The starting design was a 119-residue nanobody, docked against a Cupin 2 conserved barrel domain-containing protein from Mycoplasmopsis. Every structure and every change in binding described here came from computation rather than measurement. Residues are numbered sequentially along each chain, not by an antibody convention.

Target sequence: MDKQISFLSTYNFTKFNFSNLKKGKEKFDLIYDSKNFYIQIIYSKKVNSSWMKNDTIENVFLLKGKAILEDENKNIIKMKKGDFLTIKEELKHKINWSSRKCIWIALHHK

Starting nanobody: EVQLVESGGGLVQPGGSLRLSCAASGFISKTDELSWVRQAPGKGLEWVSYIYLLSKRINYADSVKGRFTISRDNSKNTLYLQMNSLRAEDTASYYCARTKPGSVDPDVWGQGTLVTVSS

Predicted structure:
Amino acid sequence: MDKQISFLSTYNFTKFNFSNLKKGKEKFDLIYDSKNFYIQIIYSKKVNSSWMKNDTIENVFLLKGKAILEDENKNIIKMKKGDFLTIKEELKHKINWSSRKCIWIALHHK
Amino acid sequence: EVQLVESGGGLVQPGGSLRLSCAASGFISKTDELSWVRQAPGKGLEWVSYIYLLSKRINYADSVKGRFTISRDNSKNTLYLQMNSLRAEDTASYYCARTKPGSVDPDVWGQGTLVTVSS
């Protein structure tokens, strides 16, 4: 029996209704998951996060909105729509502030 | 089917500490969010803390930052909330909740555990 090669399903980030999300909260959509990496879409509303760190490299694009990030060495990065950032494993970082409607796409190595 | 059971609530004086536990039965996926939500008497629901398991992303409501710590013991399938420097306004029923990926609201709730902070 022959295998049929076809497209995978699509994902669209533009239709999320931020009124359903409470201030300081985020919504996480896992859009791709493989042995080696995963990709998620993150919807953020006025986030001031805790300090966090990743076990692996994270590559993140800001698709909508604005945000201010800080790392453990007190470097401040202001991100706007279209910006890209690589966050190396074990680097402690936080979101100091995000806009009311903020959308990220993040690729995490495994 | 997933079931969540909270424990550890009680009466405590201001400045005191409590540790809440939430024992999960059934399968919790790495793609799930686990959270603590509270409801003060006569008030609406307030999110206290969440953990998104896949990326270990943790956040807290501003009202509890620096005083509360969420954690998880994967070997016991148990979620914890360590509450320090408790105040009268922390008096509430505390619920453990699970949210599936792609949702903003929990689909599984525990029964709640009452925390009363009073002199």

The nanobody lay across the target's strand from Gly24 to Leu30 and reached into neighboring loops. From CDR2, Tyr50, Tyr52 and Arg57 gathered around the target's Phe28, while Leu54 rested on the target's Leu30 and Tyr38. The binder's Glu33 and Arg57 formed salt bridges with the target's Lys25 and Glu26, respectively. In CDR3, the backbone of Gly102 hydrogen-bonded along the strand, and Val104 lay against the target's Phe16, Asn20 and Lys27. The framework contributed too, with Trp47 leaning on the target's Lys22 and Lys25.

Each round made one substitution in the incumbent, the best design up to that point, and compared the result with it.

The first change was Ile58Phe, in CDR2, and the predicted hold on the target was neither tighter nor looser. Isoleucine had only grazed the target's Ser50, whereas the larger ring packed against it. However, the binder's Tyr60 lost its own contact with that serine. Despite small gains elsewhere, this seemed largely an exchange of one contact for another, and the starting design remained the incumbent.

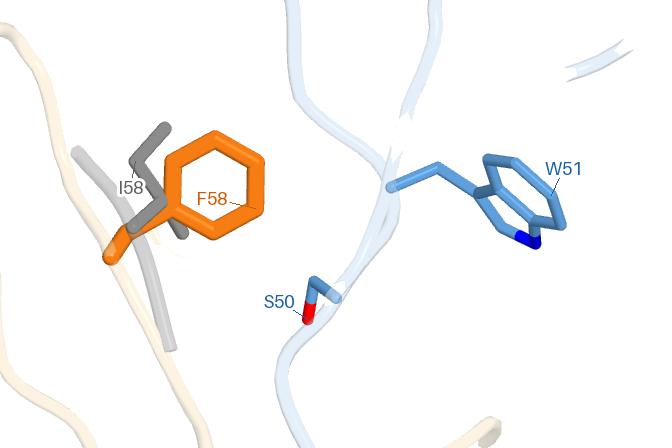
Ile58Phe beside the target's Ser50 and Trp51, with the old side chain in gray, the new one in orange and target residues in blue. Only one of the repeated predictions is pictured each time, with dashes for its possible hydrogen bonds; a bond that most other predictions lack is treated as absent in the text.

The Gly102Glu variant, altered in CDR3, looked like neither a better nor a worse binder in the model. Glycine's backbone had hydrogen-bonded with the target's Lys27, Phe28 and Asp29, while glutamate merely brushed Lys27. The binder's Tyr50 also lost contacts. New ones may have compensated, including a hydrogen bond from the backbone of the binder's Pro101 to the target's Lys27. The substitution was not kept.

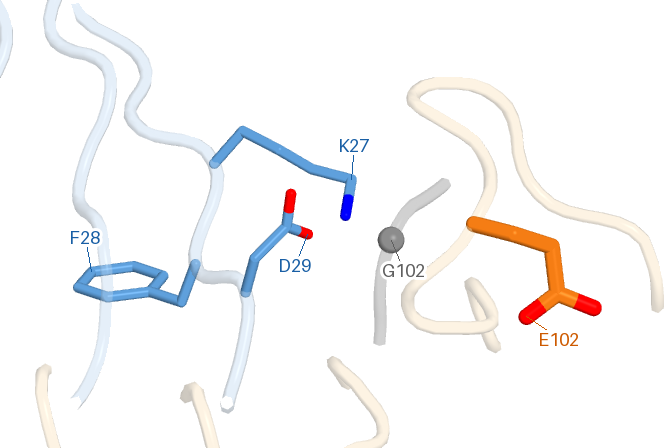
Gly102Glu with the target's Lys27, Phe28 and Asp29.

Further along CDR3, Val104Asn lowered the predicted affinity. Valine had nestled against the target's Phe16, Asn20 and Lys27, but asparagine held on to Asn20 alone. An aromatic ring and the hydrocarbon stem of a lysine make good partners for a nonpolar side chain, and a polar amide probably suited them less well. Valine stayed.

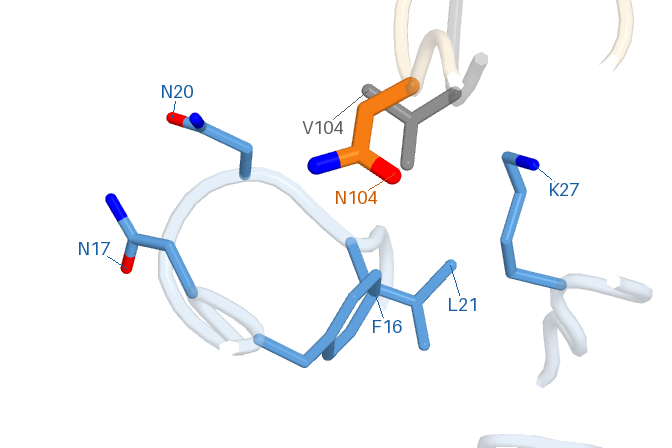
Val104Asn among the target's Phe16, Asn20, Leu21 and Lys27.

After Arg57Lys, in CDR2, modelled binding moved sharply downward. Arginine had paired with the target's Glu26 while lying against Phe28 and Met52. The lysine variant could not be placed reliably on the target, so its contacts were unknown. Lysine preserves the charge but lacks arginine's flat guanidinium group, which suggested that a positive charge alone was insufficient. The substitution was dropped.

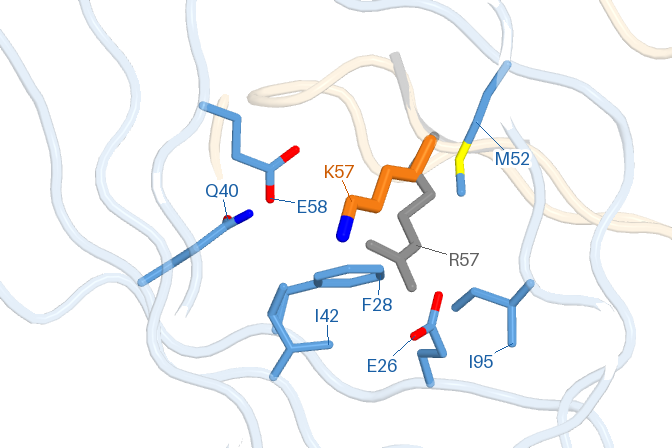
Arg57Lys with target residues including Glu26, Phe28, Ile42 and Met52.

Ser103Pro, in CDR3, made predicted binding stronger. Serine had hardly met the target's Lys27, but with proline in place the binder's backbone hydrogen-bonded to that lysine at both Pro103 and Lys100. The binder's Thr31 and Asn59 also gained contacts, although Tyr50 came off the target's Phe28. Proline restricts backbone rotation, so it may have held the loop in a shape that presented its carbonyl oxygens to the lysine. This variant became the incumbent.

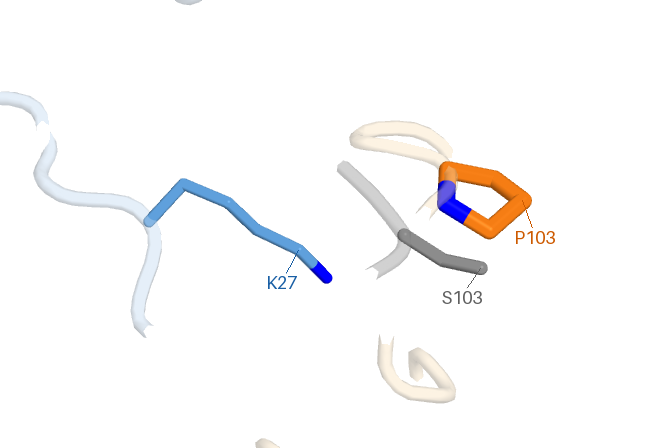
Ser103Pro next to the target's Lys27.

The binder bearing Ser55Asp, in CDR2, was predicted to stick to the target better than the incumbent. Serine had been in marginal contact with the target's Phe28, Tyr38 and Gln40, and aspartate was just as loosely associated with Tyr38, Gln40 and His108. Meanwhile, the binder's Tyr50 lost a hydrogen bond to the target's Glu26. These contacts did not explain the gain. Asp55 was carried forward alongside Pro103.

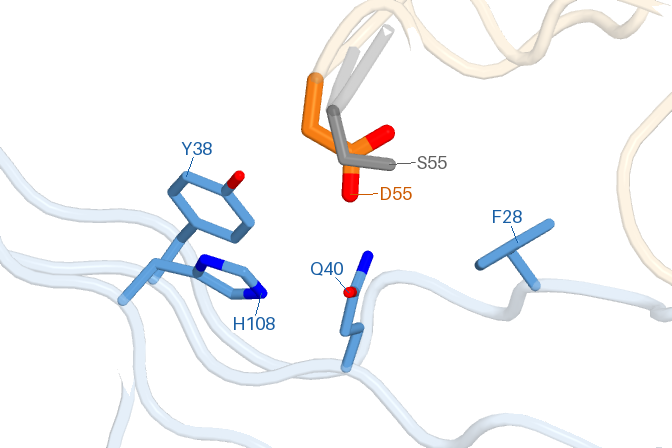
Ser55Asp near the target's Phe28, Tyr38, Gln40 and His108.

The next change was Arg57Thr, and the computed hold on the target was far looser. In the incumbent, arginine still lay against the target's Phe28 and Met52, although its salt bridge was no longer evident. The threonine variant yielded no trustworthy bound arrangement. A short, branched side chain would presumably struggle to cover the surface that arginine spanned, and arginine was retained.

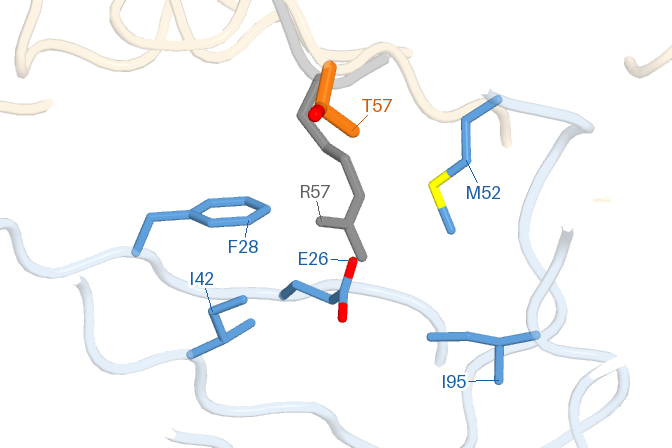
Arg57Thr, overlaid on the earlier design's pose, with target residues including Glu26, Phe28 and Met52.

The Tyr52Trp variant, also in CDR2, looked like a much worse binder in the model. Both tyrosine and tryptophan packed against the target's Phe28, so the contacts offered no clear reason. The bulkier indole may have fitted less comfortably, or the tyrosine hydroxyl may have been missed. The incumbent stood.

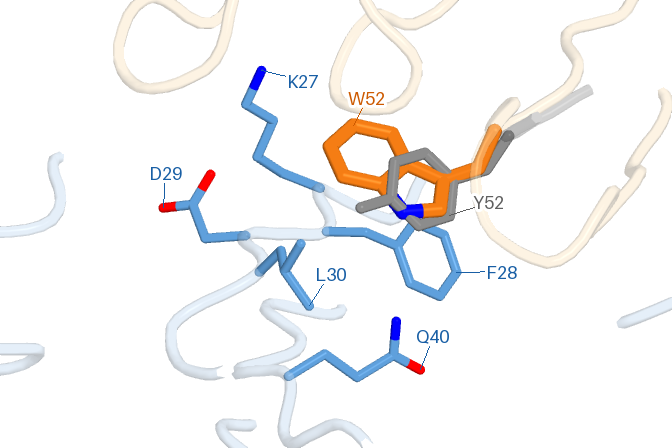
Tyr52Trp with the target's Phe28 and nearby Lys27, Asp29, Leu30 and Gln40.

Asn59Phe, at the end of CDR2, greatly lowered the predicted affinity. By this stage asparagine rested on the target's Ser49 and hydrogen-bonded to both the backbone and the side chain of Ser50. Phenylalanine, whose ring cannot make those bonds, lay against the target's Glu26 instead. The binder's Trp47 also lost its contacts with the target's Lys23 and Gly24, and Val104 came away from the target's Lys27. The disturbance thus appeared to spread beyond the substituted site, and the variant was set aside.

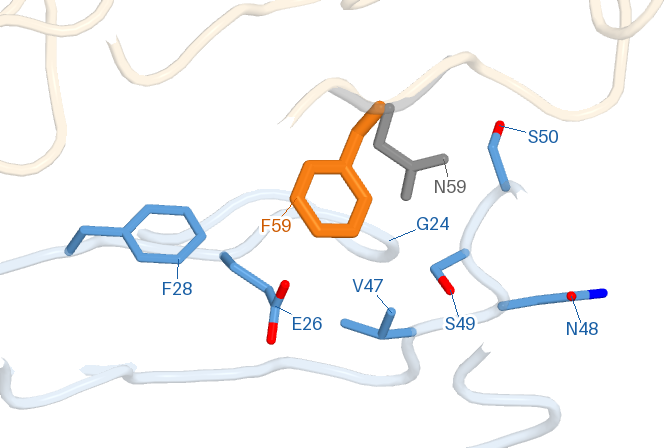
Asn59Phe with target residues including Glu26, Ser49 and Ser50.

With Val104Thr, modelled binding moved downward. Threonine is close to valine in shape, and it kept the packing against the target's Phe16, Asn20 and Lys27 while adding a hydrogen bond to the backbone of Asn20. Read together with the asparagine variant, this suggested a preference for a nonpolar side chain. Burying a hydroxyl means stripping away its water, a cost that a new hydrogen bond does not always repay. Valine again stayed.

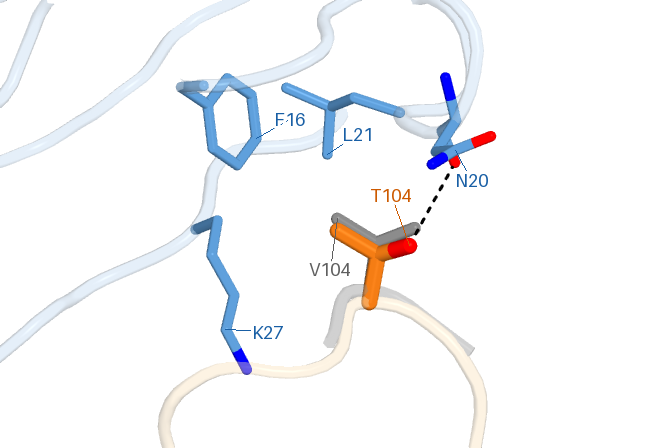
Val104Thr among the target's Phe16, Asn20, Leu21 and Lys27.

Tyr52Phe made predicted binding much weaker. The ring still sat on the target's Phe28, and the binder's Tyr50 regained contact there, while Val104 lost touch with the target's Lys27. Since both a larger and a smaller aromatic had fared badly, tyrosine's particular shape and hydroxyl seemed important, although no hydrogen bond from that hydroxyl to the target was seen. Tyrosine was kept.

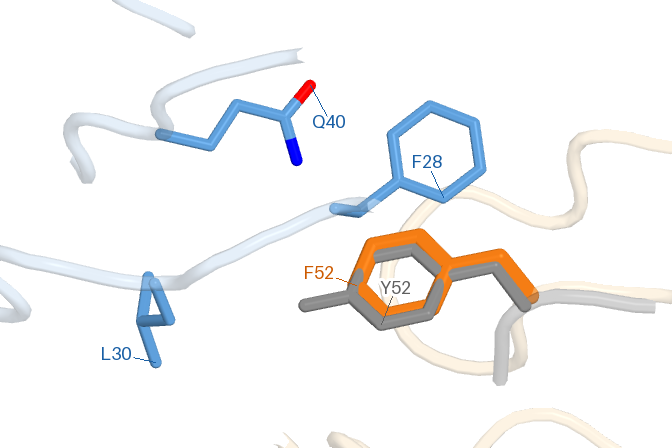
Tyr52Phe with the target's Phe28, Leu30 and Gln40.

The binder bearing Asn59Tyr was expected to stick far less well than the incumbent. Tyrosine gave up asparagine's contacts with the target's Ser49 and Ser50 and settled against Gly24 and Lys25. As with phenylalanine, the binder's Trp47 lost its grip on the target's Lys23 and Gly24. A hydroxyl on the ring brought no rescue, which implied that the site needed a side chain that was compact as well as polar. Asparagine remained.

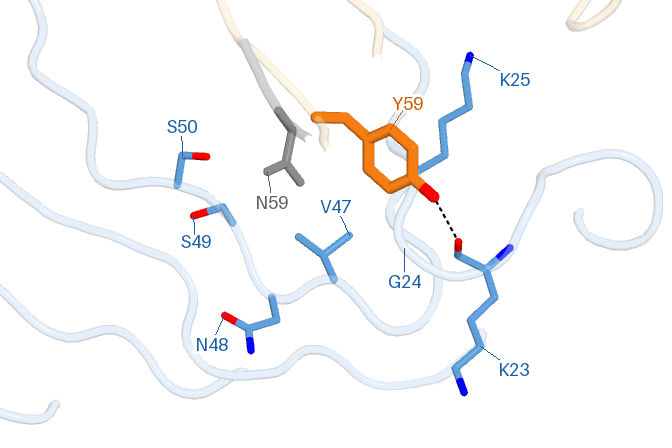
Asn59Tyr with target residues including Gly24, Lys25, Ser49 and Ser50.

Then came Pro103Trp, and the predicted hold on the target was much looser. Tryptophan only skimmed the target's Lys27, and the hydrogen bonds to that lysine from the binder's backbone at positions 100 and 103 both disappeared. This fitted the idea that proline worked by shaping the loop, a job that extra side-chain surface could not replace. Proline stayed.

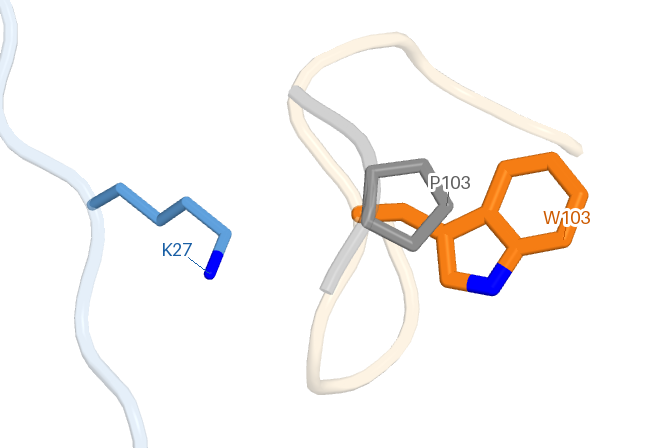
Pro103Trp next to the target's Lys27.

The Arg57Leu variant looked like a far worse binder in the model. Leucine packed against the target's Phe28 and Met52 just as arginine had, so the contacts alone did not account for the drop. With lysine, threonine and leucine all falling well short, the position appeared to need arginine's combination of reach, charge and a flat end group. The incumbent was unchanged.

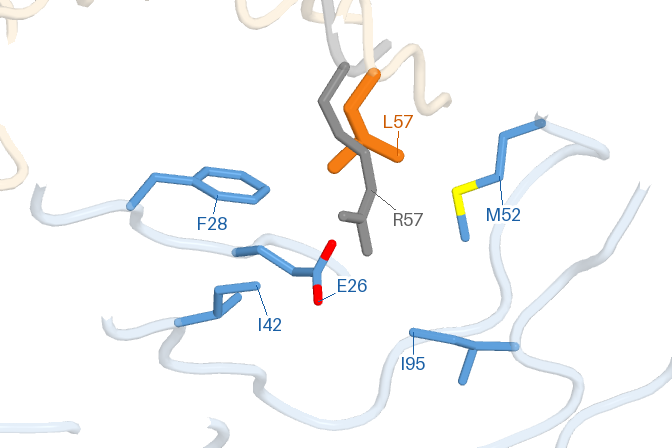
Arg57Leu with target residues including Glu26, Phe28 and Met52.

Pro101Gln, in CDR3, raised the predicted affinity. Proline had made only glancing contact with the target's Lys27. Glutamine packed against the target's Asp29 and Leu30 and hydrogen-bonded to the backbone of Leu30. Its longer side chain and terminal amide apparently let an underused position engage the far end of the strand. Gln101 joined Asp55 and Pro103 in the new incumbent.

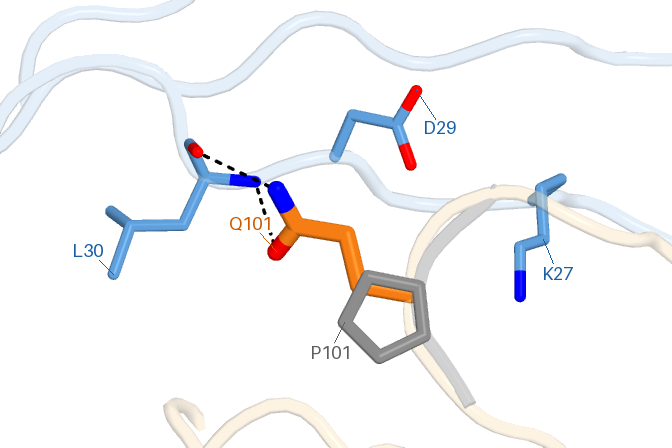
Pro101Gln with the target's Lys27, Asp29 and Leu30.

Following Gly102Asp, modelled binding moved steeply downward. Glycine's backbone hydrogen bond to the target's Asp29 was lost, and aspartate scarcely reached Lys27. New contacts from the binder's Gln101 and Val104 did not make up for it. Glutamate had been tolerated here, but in an earlier version of the loop. The shorter aspartate may have held its charge too near the target's Asp29, or the remodelled loop may have depended more on glycine's flexibility. The rounds could not separate these possibilities, and glycine was kept.

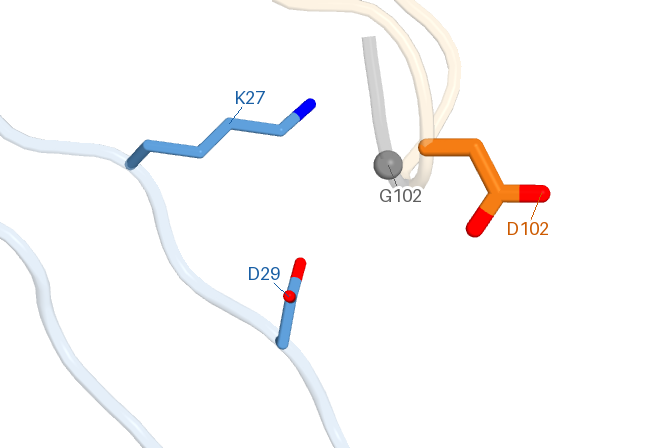
Gly102Asp with the target's Lys27 and Asp29.

Thr99Gln, near the base of CDR3, made predicted binding weaker. Threonine had been at the fringe of the target's Lys27, and glutamine made only faint contact with Lys25 and Lys27. Nothing at the interface clearly explained the loss, though threonine may have helped to support the loop. The substitution was discarded.

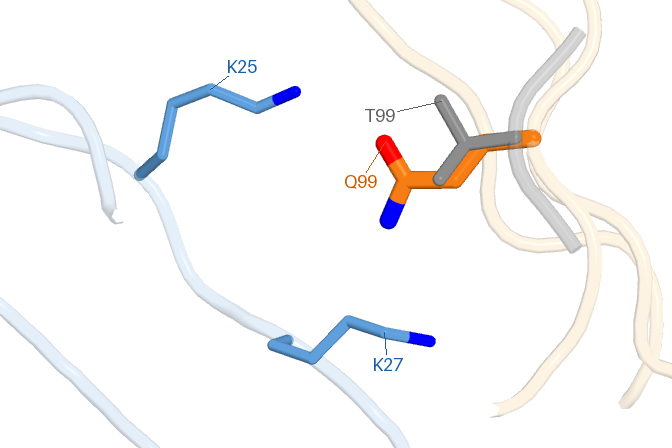
Thr99Gln near the target's Lys25 and Lys27.

The binder bearing Pro103Glu was predicted to stick less well than the incumbent. Despite its opposite charge, glutamate formed no salt bridge with the target's Lys27 and only just touched it. As with tryptophan, the hydrogen bonds from the binder's backbone at positions 100 and 103 were lost, and a new contact between Val104 and the target's Leu21 did not offset them. Proline was retained.

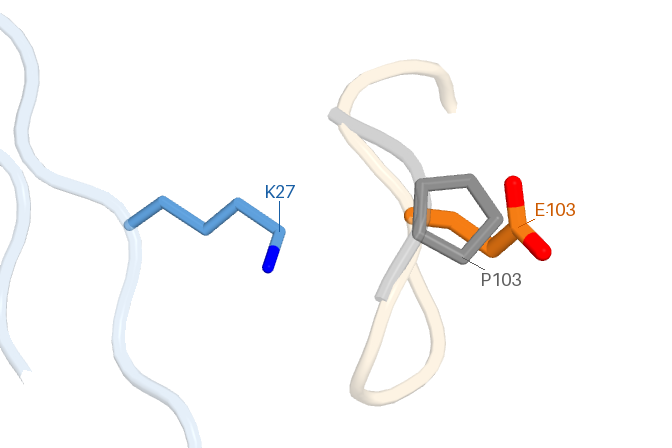
Pro103Glu next to the target's Lys27.

The best design overall carried Ser55Asp, Pro101Gln and Ser103Pro. It was predicted to bind far better than the starting nanobody, and its interface was modelled with confidence.

Final nanobody: EVQLVESGGGLVQPGGSLRLSCAASGFISKTDELSWVRQAPGKGLEWVSYIYLLDKRINYADSVKGRFTISRDNSKNTLYLQMNSLRAEDTASYYCARTKQGPVDPDVWGQGTLVTVSS

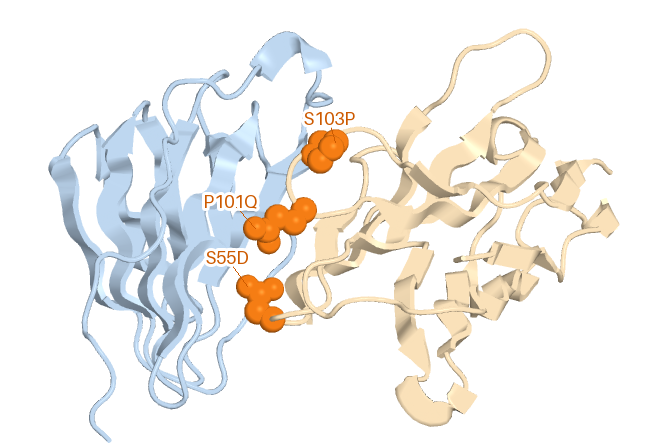
The final complex, with the target in pale blue, the binder in pale orange and the side chains that differ from the start as orange spheres.

For this target, the predictions favored a binder that followed the strand from Gly24 to Leu30, with CDR3 offering backbone hydrogen bonds to the target's Lys27 and Asp29. That called for glutamine at binder position 101 to reach the target's Leu30, proline at 103, apparently to set the loop's shape, and nonpolar valine at 104 against the target's Phe16. Glycine at 102 and threonine at 99 were best left alone.

In CDR2, the predictions favored Tyr52 and Arg57 against the target's Phe28, a compact, polar Asn59 at the target's Ser49 and Ser50, and Asp55, for reasons that stayed unclear. The binder's Glu33, Trp47, Tyr50 and Leu54 also contacted the target in both the starting and final designs, but were never varied.

The predictions argued against aromatic rings at binder position 59, polar side chains at 104, aspartate at 102 and giving up the proline at 103. At positions 52 and 57, even conservative replacements carried a large predicted cost.